Designing a minibinder against a Puccinia graminis DUF4219 protein

The target is a DUF4219 domain-containing protein from Puccinia graminis f. sp. tritici.

Target sequence: MEHGNMSGTEKSDTPASNGVPILDGSNYTNWHSRMFIYLRGKKLWKCCTEPVAEDATDAQKEAYIESGDKAIAIITSRLDP

Starting binder: QDYREFLEEARNSGMDAEYIILGAAAFALVRIYKRRPEAREEARRAVEEFLEYAEKKGYEEGIREAREMLKEVQ

A model of the two together, with the target as the first chain:
Amino acid sequence: MEHGNMSGTEKSDTPASNGVPILDGSNYTNWHSRMFIYLRGKKLWKCCTEPVAEDATDAQKEAYIESGDKAIAIITSRLDP
Amino acid sequence: QDYREFLEEARNSGMDAEYIILGAAAFALVRIYKRRPEAREEARRAVEEFLEYAEKKGYEEGIREAREMLKEVQ
Repeated sequence: MEHGNMSGTEKSDTPASNGVPILDGSNYTNWHSRMFIYLRGKKLWKCCTEPVAEDATDAQKEAYIESGDKAIAIITSRLDP
Repeated sequence: QDYREFLEEARNSGMDAEYIILGAAAFALVRIYKRRPEAREEARRAVEEFLEYAEKKGYEEGIREAREMLKEVQ
């Protein structure tokens, strides 16, 4: 219970399940670093940087689309609405 | 919302994830700056980093968009 990252307490609590804070105009460097680390850790970065092969199966094409959708959803969830 | 349009276009054009992250942040920070003037310096920095990356990769649409955003945060 002595974890420093838990000091974000009873205030406007938007704990990022992914460790990325909401971008608010004062935390860009931290936001970018954590987003990069998170997407790499989930292997979404690699899926987002590799094009799907033209002869890919329907299942492979679906996985590619799903990975891109997940990455975009994660990014937009940490942007100020 | 400008970053949502950017994300859809970038997703459909290819999946350079750094381009996507930089562009989304730049669009979002310009939007934040419009309601929080104290975010001007961070918005400008994010747009400049997006522009620099787009120039490095030759992403002409990103270059154009970044230059337009710079006018807004000046």

All structures and changes in binding described here are computed predictions, and none has been checked by measurement.

1. E18I/A28D ranks about level with the starting design, which remains the baseline. In the binder's loop before helix 2, Glu18 hydrogen-bonds to target His32 and rests against Trp45, whereas Ile18 lies against target Cys48 and Thr49 and forms a backbone hydrogen bond with Cys48. On helix 2, Asp28 keeps alanine's contact with target Leu79, adds Leu23 and bonds to the backbone of Asp80, while binder Arg31 gains a salt bridge to that aspartate. The lost contacts and the closeness of two negative charges may offset these gains.

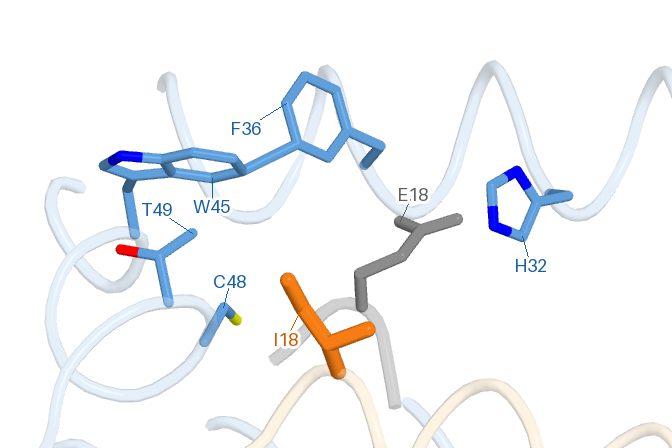
E18I beside target His32, Trp45, Cys48 and Thr49, with the old side chain in gray, the new one in orange and target residues in blue. In every panel, a dashed line is a polar contact in that particular model; a bond that most other predictions lack is treated as absent in the text.

2. R4W/L7K/R45S ranks far worse, and the binder can no longer be placed reliably on the target. In the baseline, Arg4 on helix 1 only grazes target Thr76, Leu7 sits against target Ile72, and Arg45 on helix 3 hydrogen-bonds to target Thr29. Putting a charge against isoleucine and shortening a hydrogen-bond donor are both plausible costs, but their effects cannot be separated here.

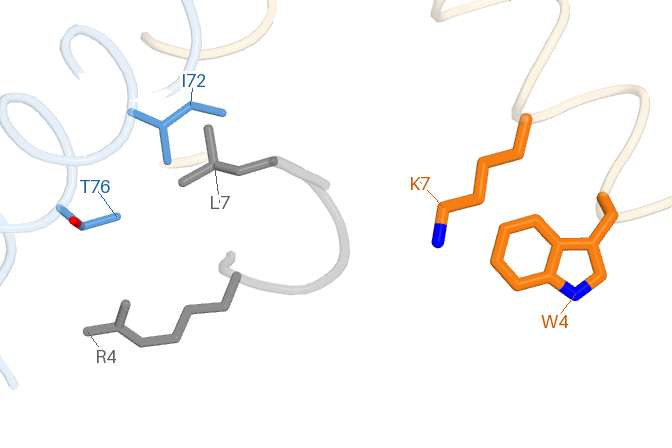
L7K and R4W, laid onto the earlier design's pose, near target Ile72 and Thr76.

3. With Y3S/R11K, both on helix 1, the ranking hardly moves. Ser3 gives up most of tyrosine's contact with target Leu79. Lys11 preserves arginine's salt bridge to target Asp69 and its contact with Ile72, and also reaches Gly68. Lysine offers the same basic chemistry, a positive tip on a long aliphatic stem.

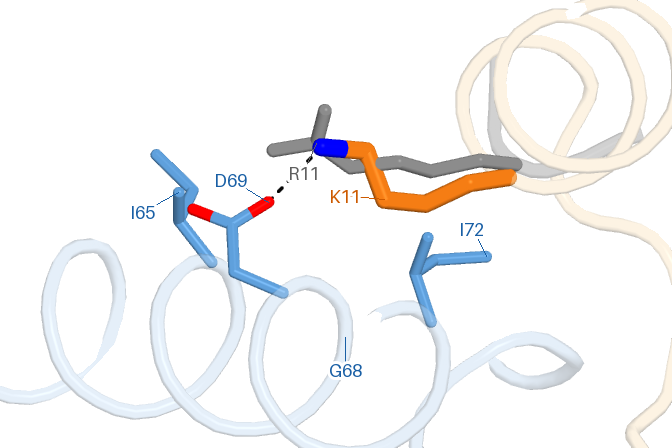
R11K with target Gly68, Asp69 and Ile72.

4. R4N/R31N/E42F makes the modelled interface deteriorate sharply, leaving no dependable bound structure. The binder's Arg4 and Arg31 only brush target Thr76 and Pro81, respectively, while Glu42 on helix 3 lies against the target loop at Gly25 and Ser26. A bulky aromatic ring may suit that small, polar patch poorly, though the other swaps could contribute.

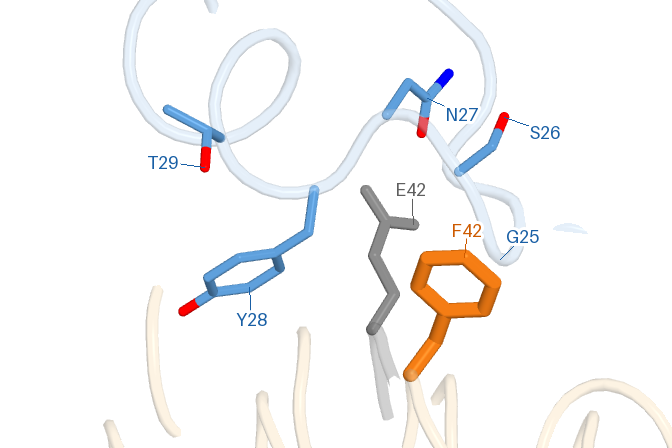
E42F beside the target stretch from Gly25 to Thr29.

5. Y3S alone leaves the ranking essentially unchanged. Trimming the ring to a serine again removes most of the contact with target Leu79, and binder Ala28 loses touch with that leucine too, while binder Arg11 picks up target Gly68. The tyrosine appears dispensable even though it sits at the interface.

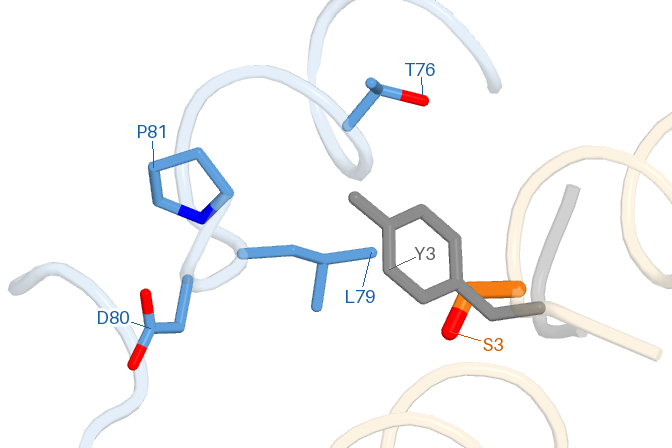
Y3S near target Thr76, Leu79, Asp80 and Pro81.

6. A17K/E18N ranks about the same as the baseline. Both original loop residues lean on target Trp45, and Glu18 also bonds to target His32. Their replacements make only glancing contact, Lys17 with target Tyr64 and Gly68, and Asn18 with target Cys48. This suggests that the original contacts contribute little overall.

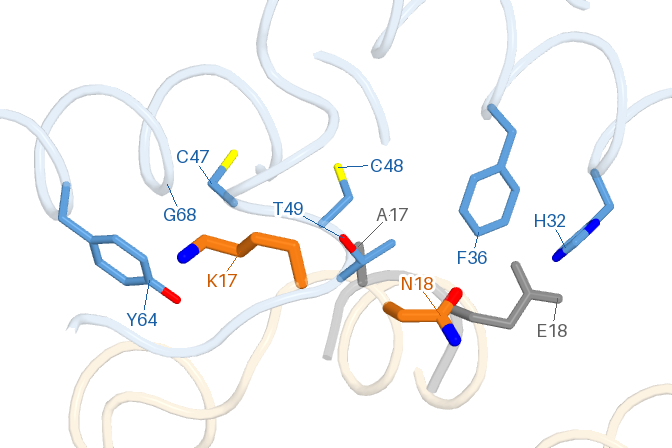
A17K and E18N with target His32, Cys48, Tyr64 and Gly68.

7. R11K by itself makes no appreciable difference to the ranking. Like arginine, the lysine pairs with target Asp69 and lies along Ile72. Positive charge and reach seem sufficient here, although no uncharged residue is tested for comparison. The starting design is still the baseline.

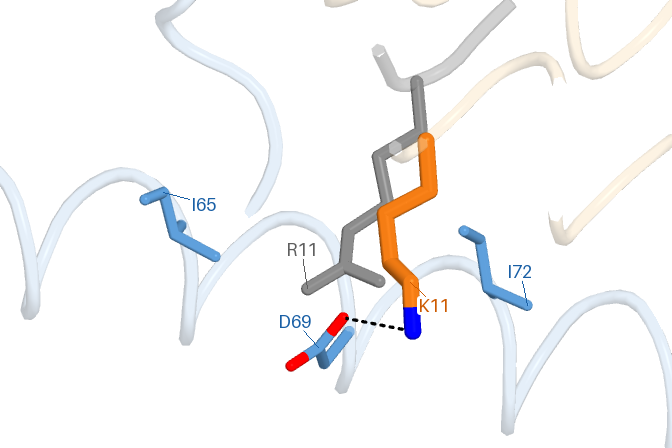
R11K facing target Ile65, Asp69 and Ile72.

8. A28L/E42L ranks much worse and gives no trustworthy placement on the target. In the baseline, binder Ala28 touches target Leu79, and binder Glu42 meets target Gly25 and Ser26. Leucine might crowd the first site or deprive the second of a polar partner, but without a reliable structure neither explanation can be singled out.

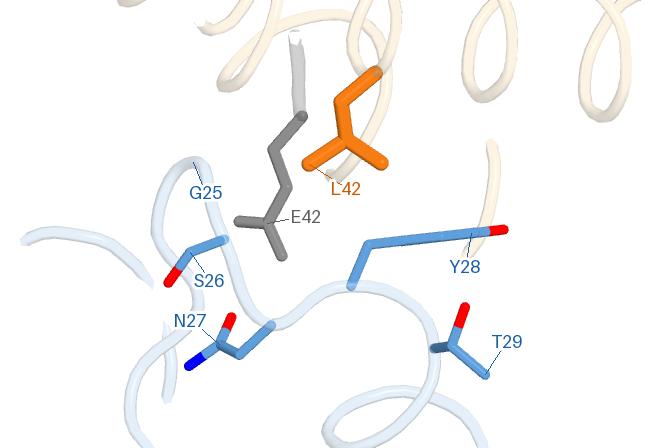
E42L next to target Gly25, Ser26, Asn27 and Tyr28.

9. Y19N/A28D improves the modelled interface and becomes the baseline. Binder loop position 19 has no consistent target contact before or after. Where Ala28 touches only target Leu79, Asp28 also meets Leu23 and Asp80 and hydrogen-bonds to the latter's backbone. Binder Arg31 forms a salt bridge with target Asp80, which may ease the repulsion between the aspartates, and binder Ile20 settles against target Ile72 and Ile75. Asp28 makes the same contacts in trial 1 without a gain, so it cannot take the credit alone.

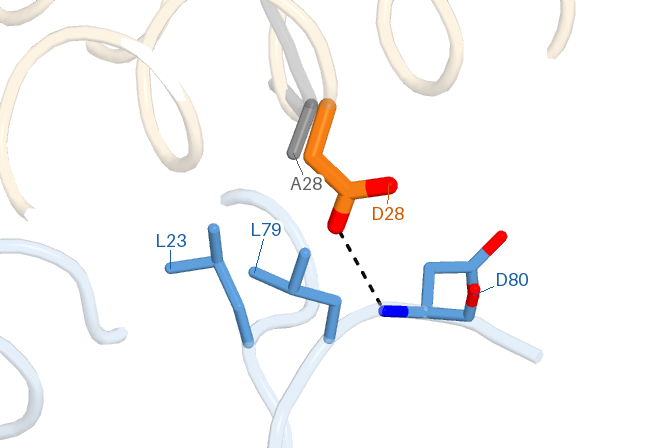
A28D among target Leu23, Leu79 and Asp80.

10. E18Y ranks worse than this new baseline. Tyrosine keeps glutamate's hydrogen bond to target His32 and its contact with Trp45, and adds contacts with Cys48 and Thr49, including a backbone hydrogen bond to Cys48. Meanwhile, binder Met15 leaves target Tyr64 and Gly68, and binder Ala17 leaves target Trp45. The large ring may hold the loop in a less favorable arrangement. Extra contacts at one residue do not guarantee a better design.

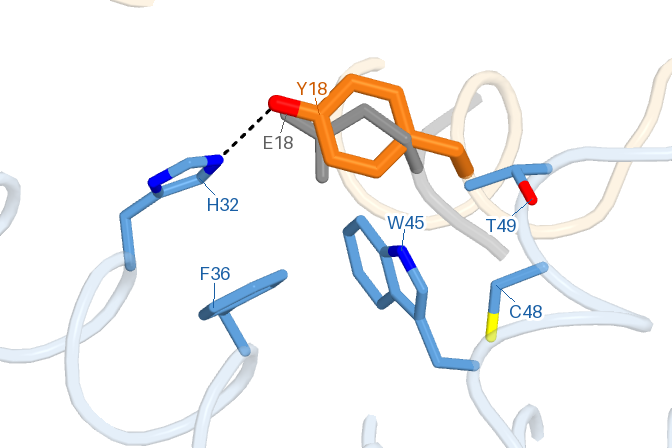
E18Y with target His32, Trp45, Cys48 and Thr49.

11. With E49M, the modelled interface deteriorates badly. Glu49 on binder helix 3 both lies against target Tyr28 and hydrogen-bonds to it, while methionine keeps only the packing. Binder Met15 and Glu18 also lose contacts. A carboxylate is a good acceptor for a tyrosine hydroxyl, so the missing hydrogen bond is the likeliest cause.

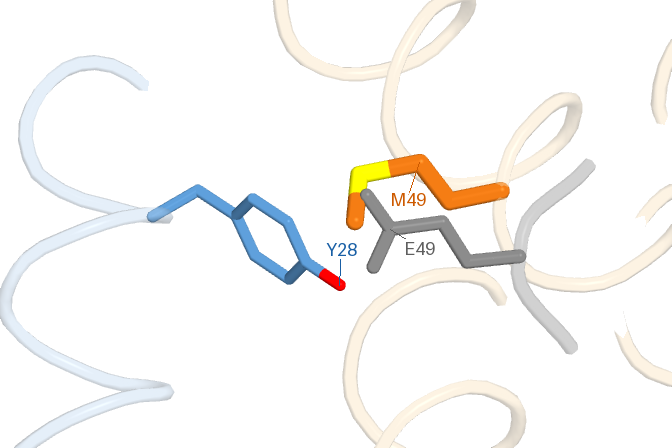
E49M beside target Tyr28.

12. E42S ranks far worse. Glutamate spans target Gly25 and Ser26, whereas the shorter serine reaches only Gly25, albeit with a hydrogen bond to its backbone. Elsewhere, binder Ile20 loses target Ile72 and binder Met15 loses its partners, although helix 1 gains contacts with target Thr76 and Tyr64. This swap isolates position 42 and suggests that polarity is not enough there: glutamate's length, charge or both probably matter.

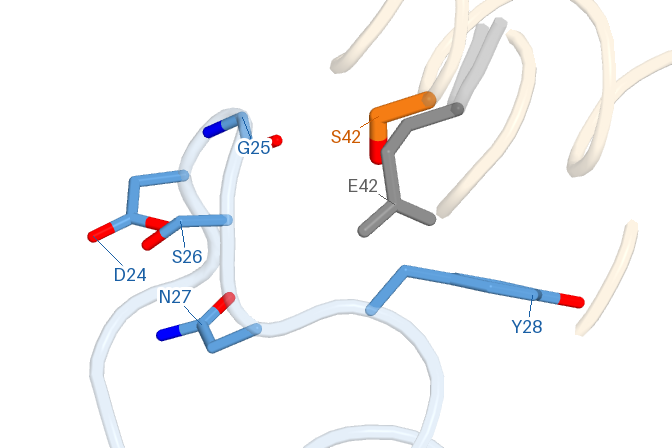
E42S along the target stretch from Asp24 to Tyr28.

13. A24F/R36F/E42P also ranks far worse, with no credible bound arrangement. Binder Ala24 on helix 2 only skims target Ile75 and Leu79, but may lack room for a ring. Phenylalanine cannot reproduce a side-chain hydrogen bond from binder loop residue Arg36 to the backbone of target Asp24. Proline removes the glutamate facing target Gly25 and Ser26 and may distort helix 3. Any of these could be responsible.

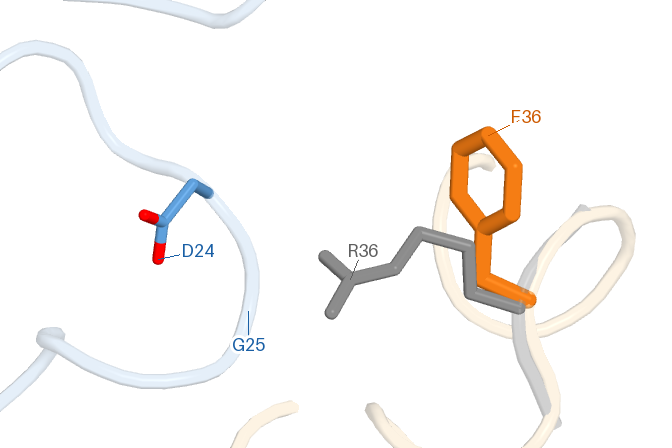
R36F, laid onto the earlier design's pose, near target Asp24 and Gly25.

14. E18I ranks better and joins Y19N/A28D in the baseline. Isoleucine gives up glutamate's contacts with target His32 and Trp45 and scarcely reaches Cys48 and Thr49. The gains lie nearby: binder Asp16 meets target Pro51, and binder Ile20 nestles against target Cys48 with a backbone hydrogen bond. The benefit probably comes from a repositioned loop. Binder Met15 and Ala17 lose the same contacts as in trial 10, so those losses alone do not explain that result. This design also differs from the one in trial 1 only by Y19N, which points to a role for that swap.

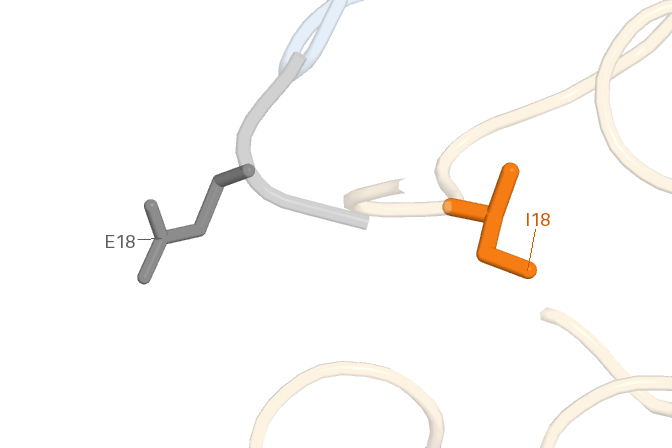
E18I with the old binder laid onto the new pose and no target residue close enough to be drawn.

15. Under D28K/R31H/R36P the modelled interface deteriorates severely, and the binder's position becomes uncertain. In the baseline, binder Asp28 and Arg31 both bond to the backbone of target Asp80, Arg31 also pairs with its charge, and binder Arg36 bonds to the backbone of target Asp24. Lysine might look attractive beside an aspartate, but these swaps together probably dismantle the polar network, and proline may also reshape the loop.

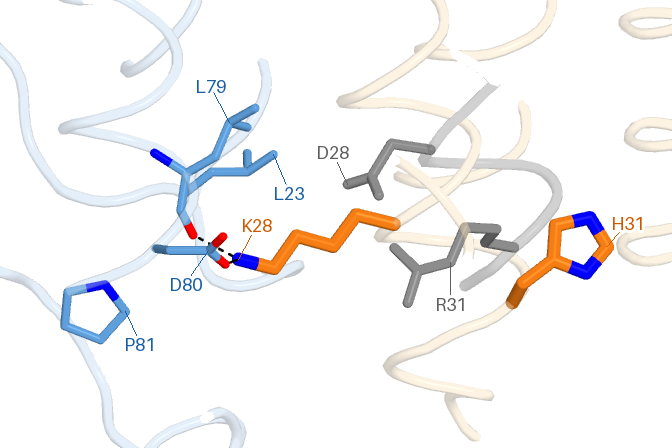
D28K and R31H with target Leu23, Leu79, Asp80 and Pro81.

16. Y3S/A17S/K71R ranks better, and all three swaps carry forward. In the preceding baseline, binder Tyr3 touches target Thr76 and Leu79 and bonds to the Asp80 backbone. Ser3 hardly reaches the target, and binder Arg4 now bonds to that backbone instead. Binder Asn19 gains a backbone hydrogen bond with target Cys48 and a contact with Thr49, while binder Asp16 leaves target Pro51. Neither loop position 17 nor position 71 on helix 4 contacts the target consistently, before or after. The effect looks indirect and cannot be assigned to one swap.

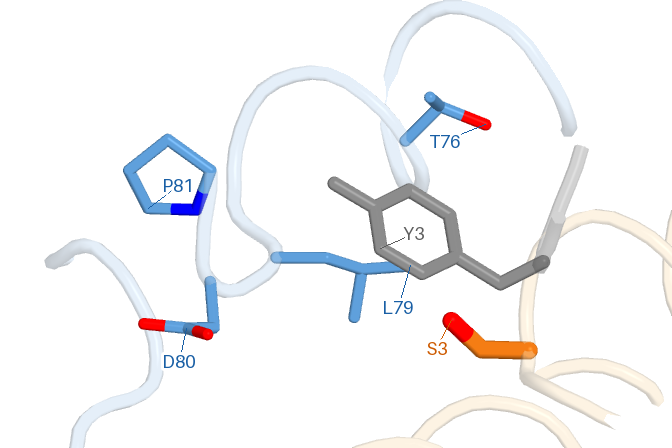
Y3S alongside target Thr76, Leu79 and Asp80.

17. L7M/E42M ranks far worse and yields no reliable complex. In this baseline, binder Leu7 still rests on target Ile72, and binder Glu42 hydrogen-bonds to the backbone of target Ser26, Asn27 and Tyr28, where a loop enters a helix. Such sites often expose backbone NH groups that suit a carboxylate, which methionine cannot mimic. That reading fits every replacement of Glu42, although L7M may contribute here.

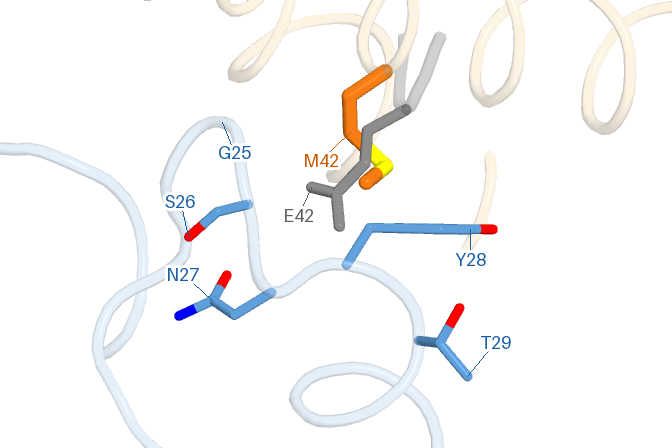
E42M beside target Gly25, Ser26, Asn27, Tyr28 and Thr29.

The best design is the one from trial 16, carrying Y3S/A17S/E18I/Y19N/A28D/K71R. It ranks far better than the start, and its interface is predicted with confidence.

Final binder: QDSREFLEEARNSGMDSINIILGAAAFDLVRIYKRRPEAREEARRAVEEFLEYAEKKGYEEGIREAREMLREVQ

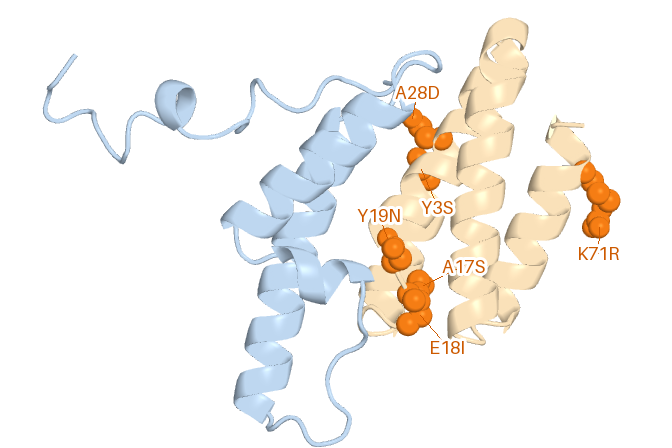
The whole final complex, with the target in pale blue, the binder in pale orange and side chains that differ from the start as orange spheres.

The predictions favor a binder with a hydrophobic center and specific polar contacts around it. On helix 2, Ile20, Ile21, Ala25 and Leu29 cover a target surface that includes Leu23, Tyr28, Trp31, Leu39, Cys48, Ile72 and Ile75, although no trial varies those binder positions. The clearest preferences are on helix 3: glutamate at 42 for the target backbone around Ser26, and glutamate at 49 for target Tyr28.

Around target Asp80, the favored arrangement is binder Asp28 accompanied by Arg4, Arg31 and Arg35. Binder position 11 accepts arginine or lysine opposite target Asp69, and position 3 can be small. In the binder loop, Ile18 together with Asn19 is favored, apparently by helping the backbone pair with target Cys48.

The predictions argue against a short or nonpolar residue at binder position 42, methionine at 49 and tyrosine at 18. It also seems prudent to keep the binder's Leu7, Arg31, Arg36 and Arg45, though the evidence for each comes only from combined swaps.